# Editing a minibinder against a Paraburkholderia HPr domain-containing protein

The target is an HPr domain-containing protein from Paraburkholderia, or possibly one domain of it.

Target sequence: MVDALIRVTARWGVDETVAAEFAATAATFASDVICTANGRHVNGKDAMSVMSLRARRDTPVRILVAGPDERDALHALSAILSASKCGALQYMQPRPRCTPAIAER

Starting binder sequence: SNESIKEKLIRQLEEKADDAKERIRDYWSEHQLKNFDKWIETQKKKIKKMSDDEARGFVKLVFKVIDIIIKRALS

Predicted complex (target, then binder):
């Protein structure tokens, strides 16, 4: 199990768009994902649940990931919350042939 | 009518998921496709436990997530 504490950078917080991008990213990984913020813990693979965190800009969100691909999943999900909005192209396709930022280590 | 709102939403989700899989299967590994299938089944289970009003909003968000997944796969 791995975790990270990420402050939300999106101006409007974890709104419908950010939550959908987060869940779409999470849905491609085998690992379980739990998000915690504002005293709530939710399934990170569920966009509506992620929205229910009511995480605003600068809200610290803890992402907990457990599974066979937990490190790759954590890196991708952290980038969704901490990135400036580039349309999420850099993290939408965790393909083996791509050179994702998380593989740069 | 004969079909409940939740039954209609589950049918629409199943159709959406099948269409998505047809579009993405050549670009994804078998492992990723199995993860997607499990994810879909989880969403269907949540719909069954919701009120009709909650399920409508929930399914709209699930469709947005699926659309993002398709866009990522097709680049």
């Amino acid at each position: 199990m791995v975790d990270a504490l990420i402050r939300v950078t999106a101006r409007w917080g974890v709104d419908e768009t950010v939550a959908a991008e987060f869940a779409a990213t999470a849905a491609t990984f085998a690992s379980d994902v739990i998000c915690t913020a504002n005293g709530r813990h939710v399934n990170g693979k569920d966009a509506m649940s992620v929205m229910s965190l009511r995480a605003r800009r600068d809200t610290p969100v803890r992402i907990l990931v457990a599974g066979p691909d937990e490190r790759d999943a954590l890196h991708a999900l952290s980038a969704i919350l901490s990135a400036s909005k580039c349309g999420a192209l850099q993290y939408m396709q965790p393909r083996p042939r791509c050179t994702p930022a998380i593989a740069e280590r | 009518s004969n079909e409940s709102i939740k039954e209609k939403l589950i049918r629409q989700l199943e159709e959406k998921a099948d269409d998505a899989k047809e579009r993405i299967r050549d670009y994804w590994s078998e492992h990723q496709l199995k993860n997607f299938d499990k994810w879909i089944e989880t969403q269907k289970k949540k719909i069954k436990k919701m009120s009709d009003d909650e399920a409508r909003g929930f399914v709209k968000l699930v469709f947005k997530v699926i659309d993002i997944i398709i866009k990522r796969a097709l680049s």

All structures and effects on binding are computed rather than measured, with each design judged by a model's score for its interface.

## Mutant 1: R72V

Arg72, in the binder's third helix, only grazes target Ala24 and Thr25. Replacing it with valine gives a far poorer predicted binder, so the starting design remains the incumbent, the best design so far. The mutant cannot be placed on the target with confidence, a larger effect than the arginine's faint contacts explain.

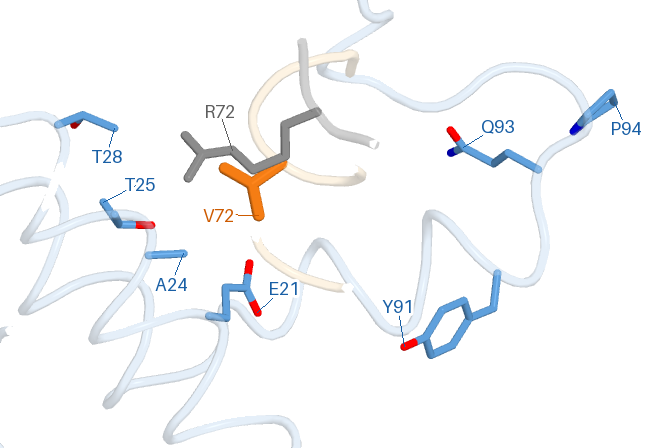
R72V near target Glu21, Ala24 and Thr25, with the old side chain in gray, the new one in orange and target residues in blue. The close-ups each come from a single predicted structure, whose polar contacts are dashed; only those that persist from model to model count as bonds in the text.

## Mutant 2: I68V

Binder Ile68, also in helix 3, rests against target Ala20, Glu21 and Ala24. With valine here, the design is predicted to bind worse, and the edit is dropped. Val68 still meets Glu21 and Ala24 but misses Ala20, which suggests that isoleucine's extra carbon provides useful reach in this design.

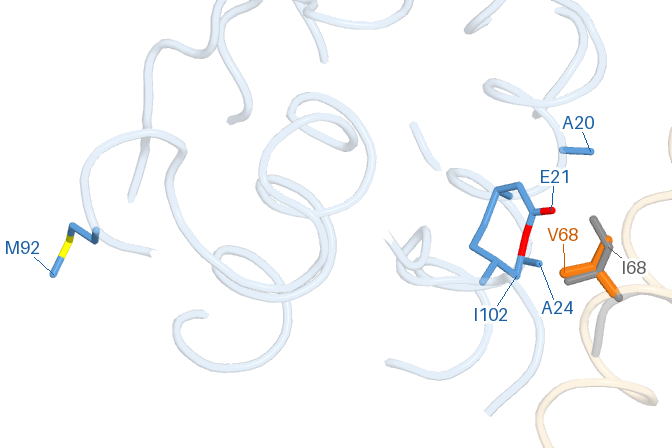
I68V beside target Ala20, Glu21 and Ala24.

## Mutant 3: K60R/I69V

Both edits fall in binder helix 3, where Lys60 has no lasting contact with the target and Ile69 leans on target Ala24. The mutant is superior by the score and becomes the incumbent.

Arg60 forms a salt bridge with target Glu16, while Val69 stays against Ala24. Elsewhere, binder Asn35 gains packing against target Thr28, and binder Leu61 loses target Ala47. The new charge pair is a plausible cause of the gain, but the smaller valine may also fit better, and the two effects cannot be separated.

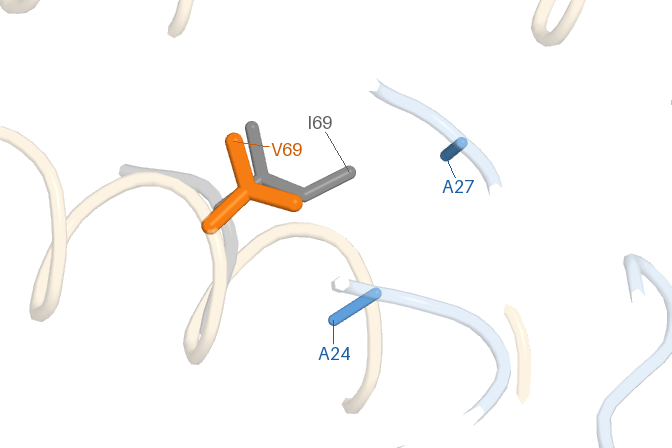
I69V with target Ala24 and Ala27.

## Mutant 4: R72T

In the new incumbent, binder Arg72 makes a hydrogen bond to target Thr25. Threonine in its place is far inferior by the score and is not kept. No reliable binding arrangement emerges. Threonine can form hydrogen bonds too, but it is probably too short to stand in for arginine.

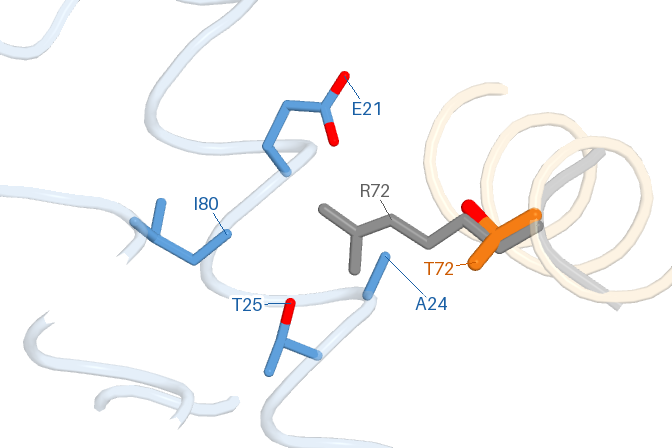
R72T, overlaid on the earlier design's pose, near target Glu21, Ala24 and Thr25.

## Mutant 5: W39Q/Q43Y

These edits lie in the binder's second helix. Trp39 lies against target Ala27 and Lys45 and hydrogen-bonds to the Lys45 backbone, while binder Gln43 just brushes that lysine. The mutant is predicted to bind much worse, and the incumbent stands.

Gln39 keeps the backbone bond and touches target Asp46, and Tyr43 hydrogen-bonds to Asp46 and presses against it and target Met48. The whole binder shifts, however. Its Val62, Val65 and Ile68 pick up target Met48, Ala47 and Thr17, respectively, while its Trp28 and Asn35 let go of target Thr28. The new contacts apparently do not repay the loss of the indole ring and the hold on Thr28, though neither edit can be blamed alone.

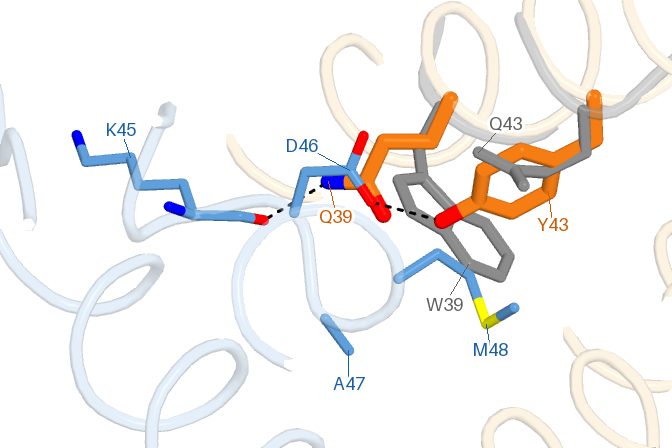
W39Q/Q43Y among target Lys45, Asp46, Ala47 and Met48, with the old binder overlaid on the new pose.

## Mutant 6: L61M/R72W

Leu61 in binder helix 3 touches target Glu16, Met48 and Met51. It becomes methionine, while binder Arg72, the partner of target Thr25, becomes tryptophan. The result is a much poorer predicted binder and is discarded. Its position on the target is uncertain. Given the valine and threonine results, losing Arg72 is the likelier cause.

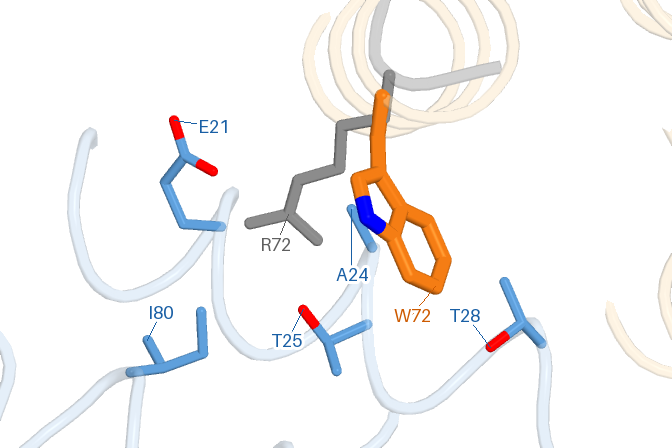
R72W, superimposed on the earlier design's pose, with target Glu21, Ala24, Thr25 and Thr28.

## Mutant 7: R72I

Isoleucine now replaces binder Arg72, the residue hydrogen-bonded to target Thr25. By the score this mutant is far inferior, and arginine stays. Again the model finds no convincing placement. A branched hydrocarbon offers neither arginine's reach nor its charged, hydrogen-bonding tip, and the position seems to need one or both.

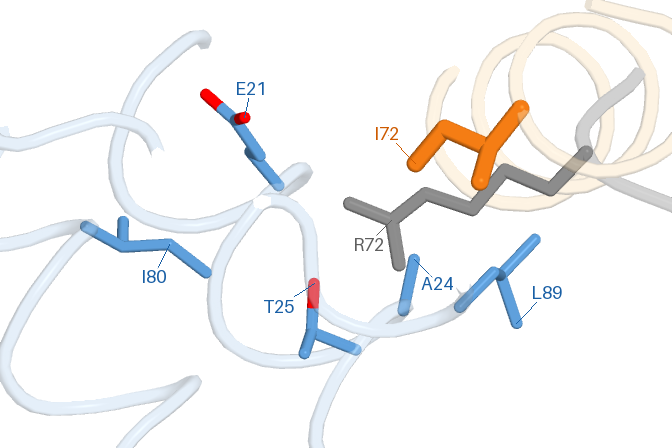
R72I near target Glu21, Ala24, Thr25 and Ile80.

## Mutant 8: Q32R/F36Y

In binder helix 2, Gln32 lightly touches target Thr28, and Phe36 skims target Ala27. Changing them to arginine and tyrosine makes predicted binding much worse, so neither edit is kept. The complex has no dependable geometry. Both replacements are larger and might crowd the target surface, but the slight original contacts do not settle the cause.

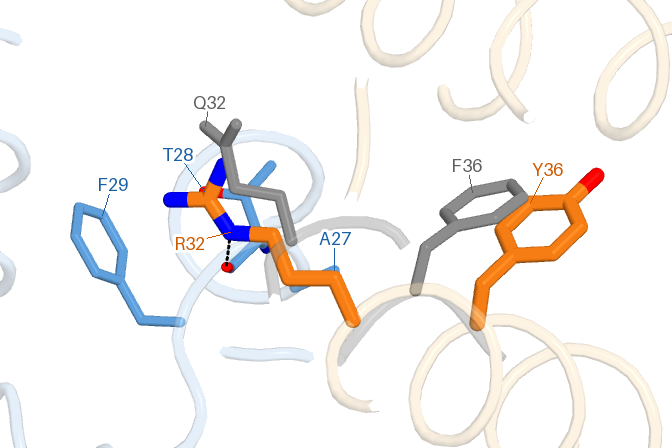
Q32R/F36Y alongside target Ala27, Thr28 and Phe29.

## Mutant 9: V65F/R72I

Val65 in binder helix 3 sits on target Ala20, Ala23 and Ala24. It becomes phenylalanine, and binder Arg72, bonded to target Thr25, again becomes isoleucine. This far poorer predicted binder leaves the incumbent in place. No trustworthy pose is found. A ring may be too bulky for the close approach to those alanines, but R72I is already very damaging alone, so V65F cannot be judged.

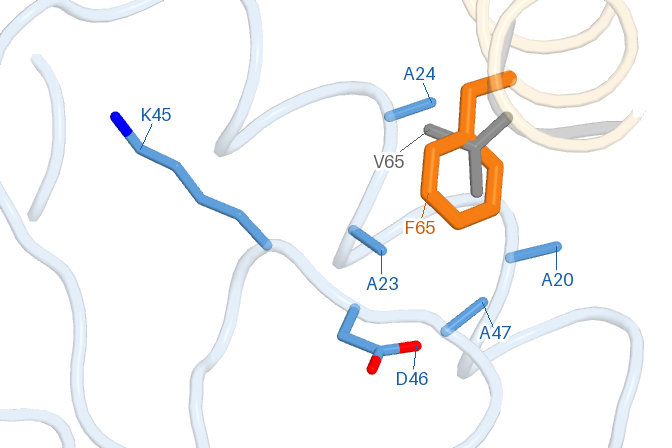
V65F with target Ala20, Ala23, Ala24 and Ala47.

## Mutant 10: L61M

Binder Leu61, which contacts target Glu16, Met48 and Met51, is changed to methionine on its own. The mutant is predicted to bind better and takes over as the incumbent.

Met61 has the same partners, so the gain may come from fit: an unbranched, flexible side chain can adapt to the target's methionines more freely than leucine. The result also points to R72W as the harmful edit in mutant 6.

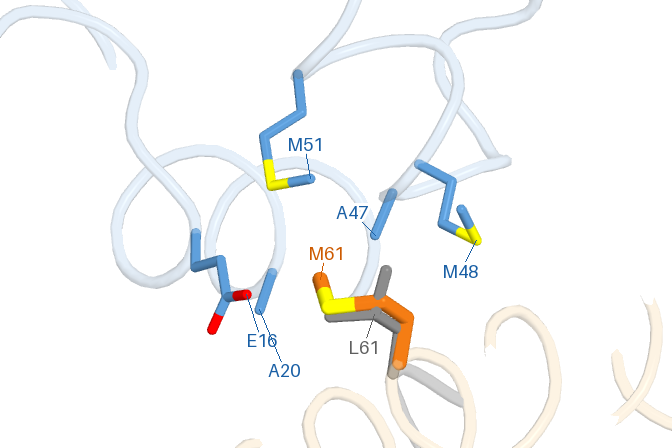
L61M among target Glu16, Ala47, Met48 and Met51.

## Mutant 11: K46R/M61F

Lys46 in binder helix 2, salt-bridged to target Asp46, becomes arginine. Binder Met61, nestled against target Glu16, Met48 and Met51, becomes phenylalanine. The pair is far inferior by the score and is rejected. The model cannot seat this mutant reliably. A rigid ring may not fit where leucine and methionine do, or arginine may alter the geometry of the salt bridge despite keeping the charge.

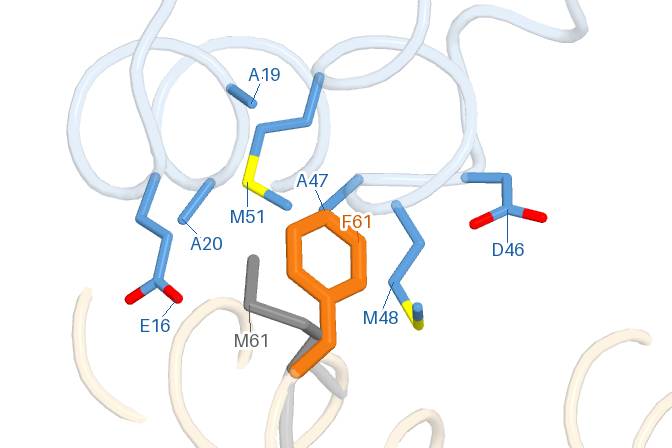
M61F, laid over the earlier design's pose, near target Glu16, Ala20, Met48 and Met51.

## Mutant 12: K71R

Lys71 in binder helix 3 has no consistent partner on the target. With arginine there, predicted binding is about the same, and the incumbent is retained. Arg71 does form a salt bridge with target Glu21. The attraction may be offset by the cost of shedding water and immobilizing a long side chain, as is common on protein surfaces.

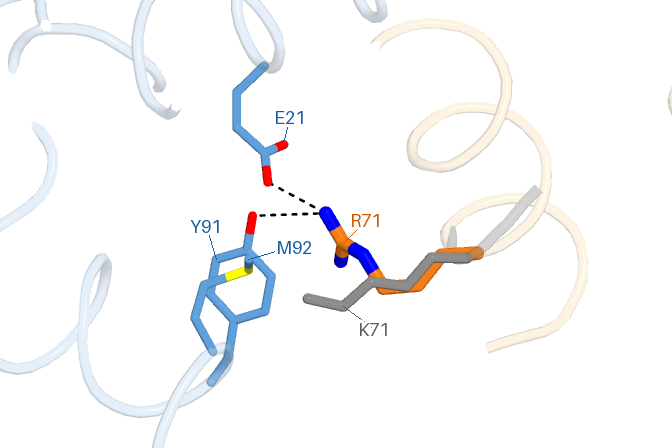
K71R with target Glu21, Tyr91 and Met92.

## Mutant 13: G57M/F58Q

These neighbors in binder helix 3 both meet target Met48, Gly57 only marginally and Phe58 more fully. With methionine and glutamine in their places, the design is a better predicted binder and becomes the incumbent.

Met57 now lies against Met48, and Gln58 keeps its contact there while adding a hydrogen bond to target Asp46. Binder Met61 also gains target Ala47. Fuller coverage of the nonpolar methionine and a polar partner for the aspartate could each contribute, so the credit belongs to the pair.

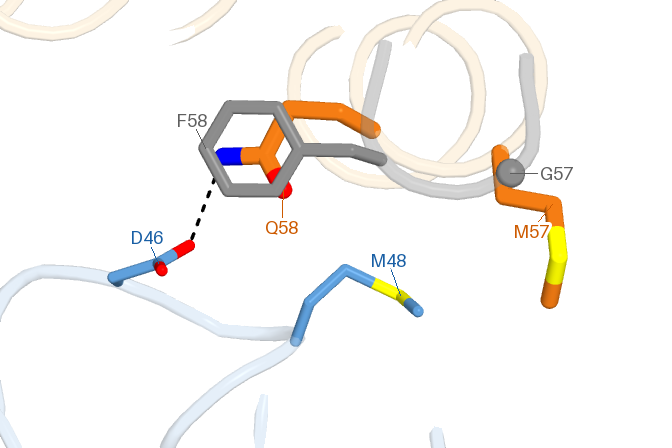
G57M/F58Q beside target Asp46 and Met48.

## Mutant 14: D26N/H31Q

Neither Asp26 in binder helix 1 nor His31 in helix 2 holds a persistent contact with the target. Changed to asparagine and glutamine, they give a mutant roughly level by the score, and the edits are not carried forward. Asn26 still has no steady partner and Gln31 only grazes target Ala30, which probably explains why so little changes.

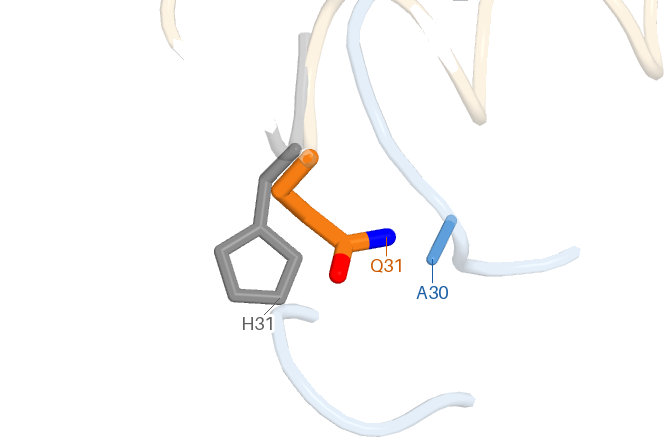
H31Q near target Ala30.

## Mutant 15: N35F/F36L

Asn35 in binder helix 2 hydrogen-bonds to the backbone of target Thr28 and fits against Thr28, Phe29 and Ala30. It becomes phenylalanine, while binder Phe36, in faint contact with target Ala27, becomes leucine. Predicted binding is much worse, and the incumbent holds.

No confident placement remains. Phenylalanine's side chain cannot make asparagine's hydrogen bond and may be too large for this spot. However, mutant 8 also replaced Phe36 and fared badly, so that residue may matter more than its contacts suggest.

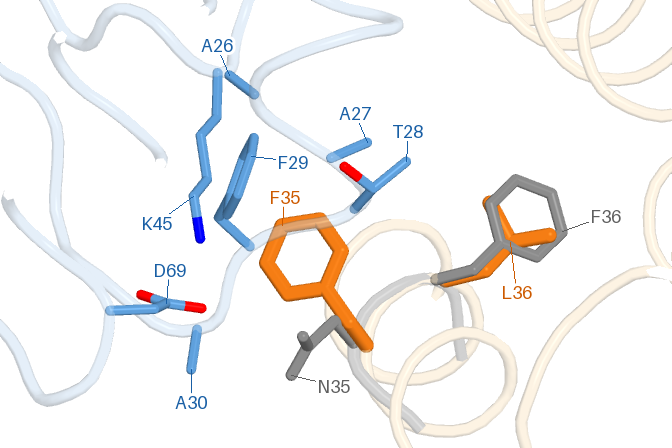
N35F/F36L, overlaid on the earlier design's pose, with target Ala27, Thr28, Phe29 and Ala30.

## Mutant 16: H31Q/I68V

Binder His31, which lacks a steady partner, becomes glutamine, and binder Ile68, lying on target Ala20, Glu21 and Ala24, becomes valine. The mutant is predicted to bind about as well as the incumbent and does not replace it.

Gln31 makes no lasting contact, and binder Gln58 loses its packing against target Met48. Val68 keeps all of isoleucine's partners, including Ala20, which it missed in mutant 2. The cost of the shorter side chain therefore seems to depend on the surrounding sequence.

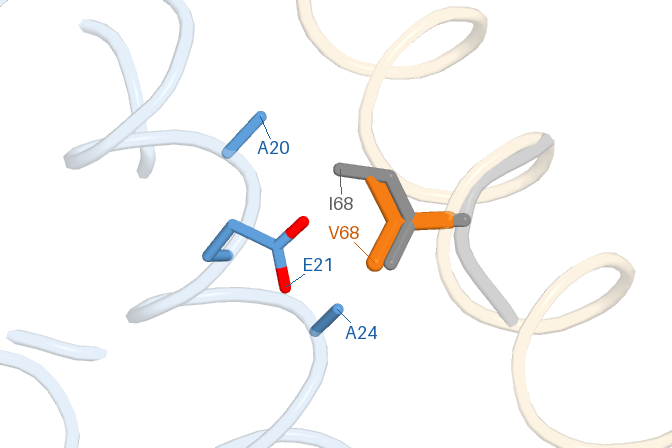
I68V against target Ala20, Glu21 and Ala24.

## The resulting design: G57M/F58Q/K60R/L61M/I69V

The best design overall is mutant 13, which also carries the edits of mutants 3 and 10. It is predicted to bind far better than the starting design, and its interface is modelled with confidence.

Final binder sequence: SNESIKEKLIRQLEEKADDAKERIRDYWSEHQLKNFDKWIETQKKKIKKMSDDEARMQVRMVFKVIDIVIKRALS

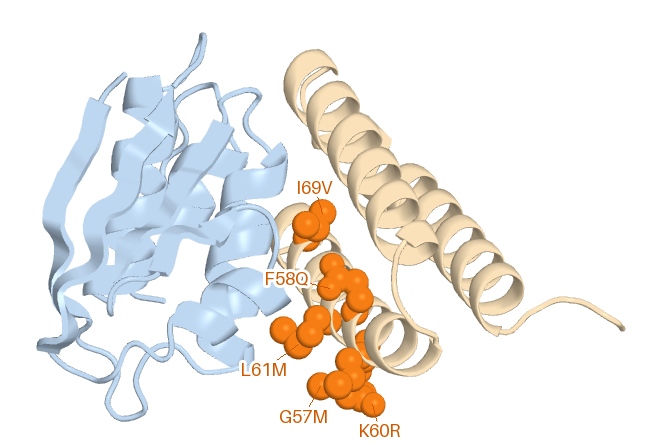
The whole final complex, with the target in pale blue, the binder in pale orange and the side chains that differ from the start as orange spheres.

## What this target wants from a binder

The predictions favor compact aliphatic side chains against the target's alanine-rich helix, where binder Val65, Ile68 and Val69 together cover Ala20, Ala23 and Ala24. Isoleucine is the safer choice at 68. Around target Met48 and Met51, they favor flexible methionine at binder position 61, along with the Met57 and Gln58 pair, which covers Met48 and hydrogen-bonds to target Asp46.

Positive binder residues meet the target's acids: Lys46 pairs with Asp46, Lys64 with Glu16, and Arg72 with Glu21. Arg72 also hydrogen-bonds to target Thr25 and the Glu21 backbone, and it is the clearest requirement, since every replacement tried is predicted to bind far worse. Extra salt bridges are less dependable. That of binder Arg71 brings no clear gain, and that of Arg60 is not among the final contacts.

On the binder's second helix and the loop before it, the predictions favor keeping large aromatic Trp39 against target Ala27 and Lys45, Trp28 against target Thr28, and small, polar Asn35 bonded to the Thr28 backbone.

Above all, the predictions argue against removing Arg72. They also discourage replacing Trp39 or Phe36 and placing phenylalanine at binder positions 35, 61 or 65, although these cautions rest only on paired edits.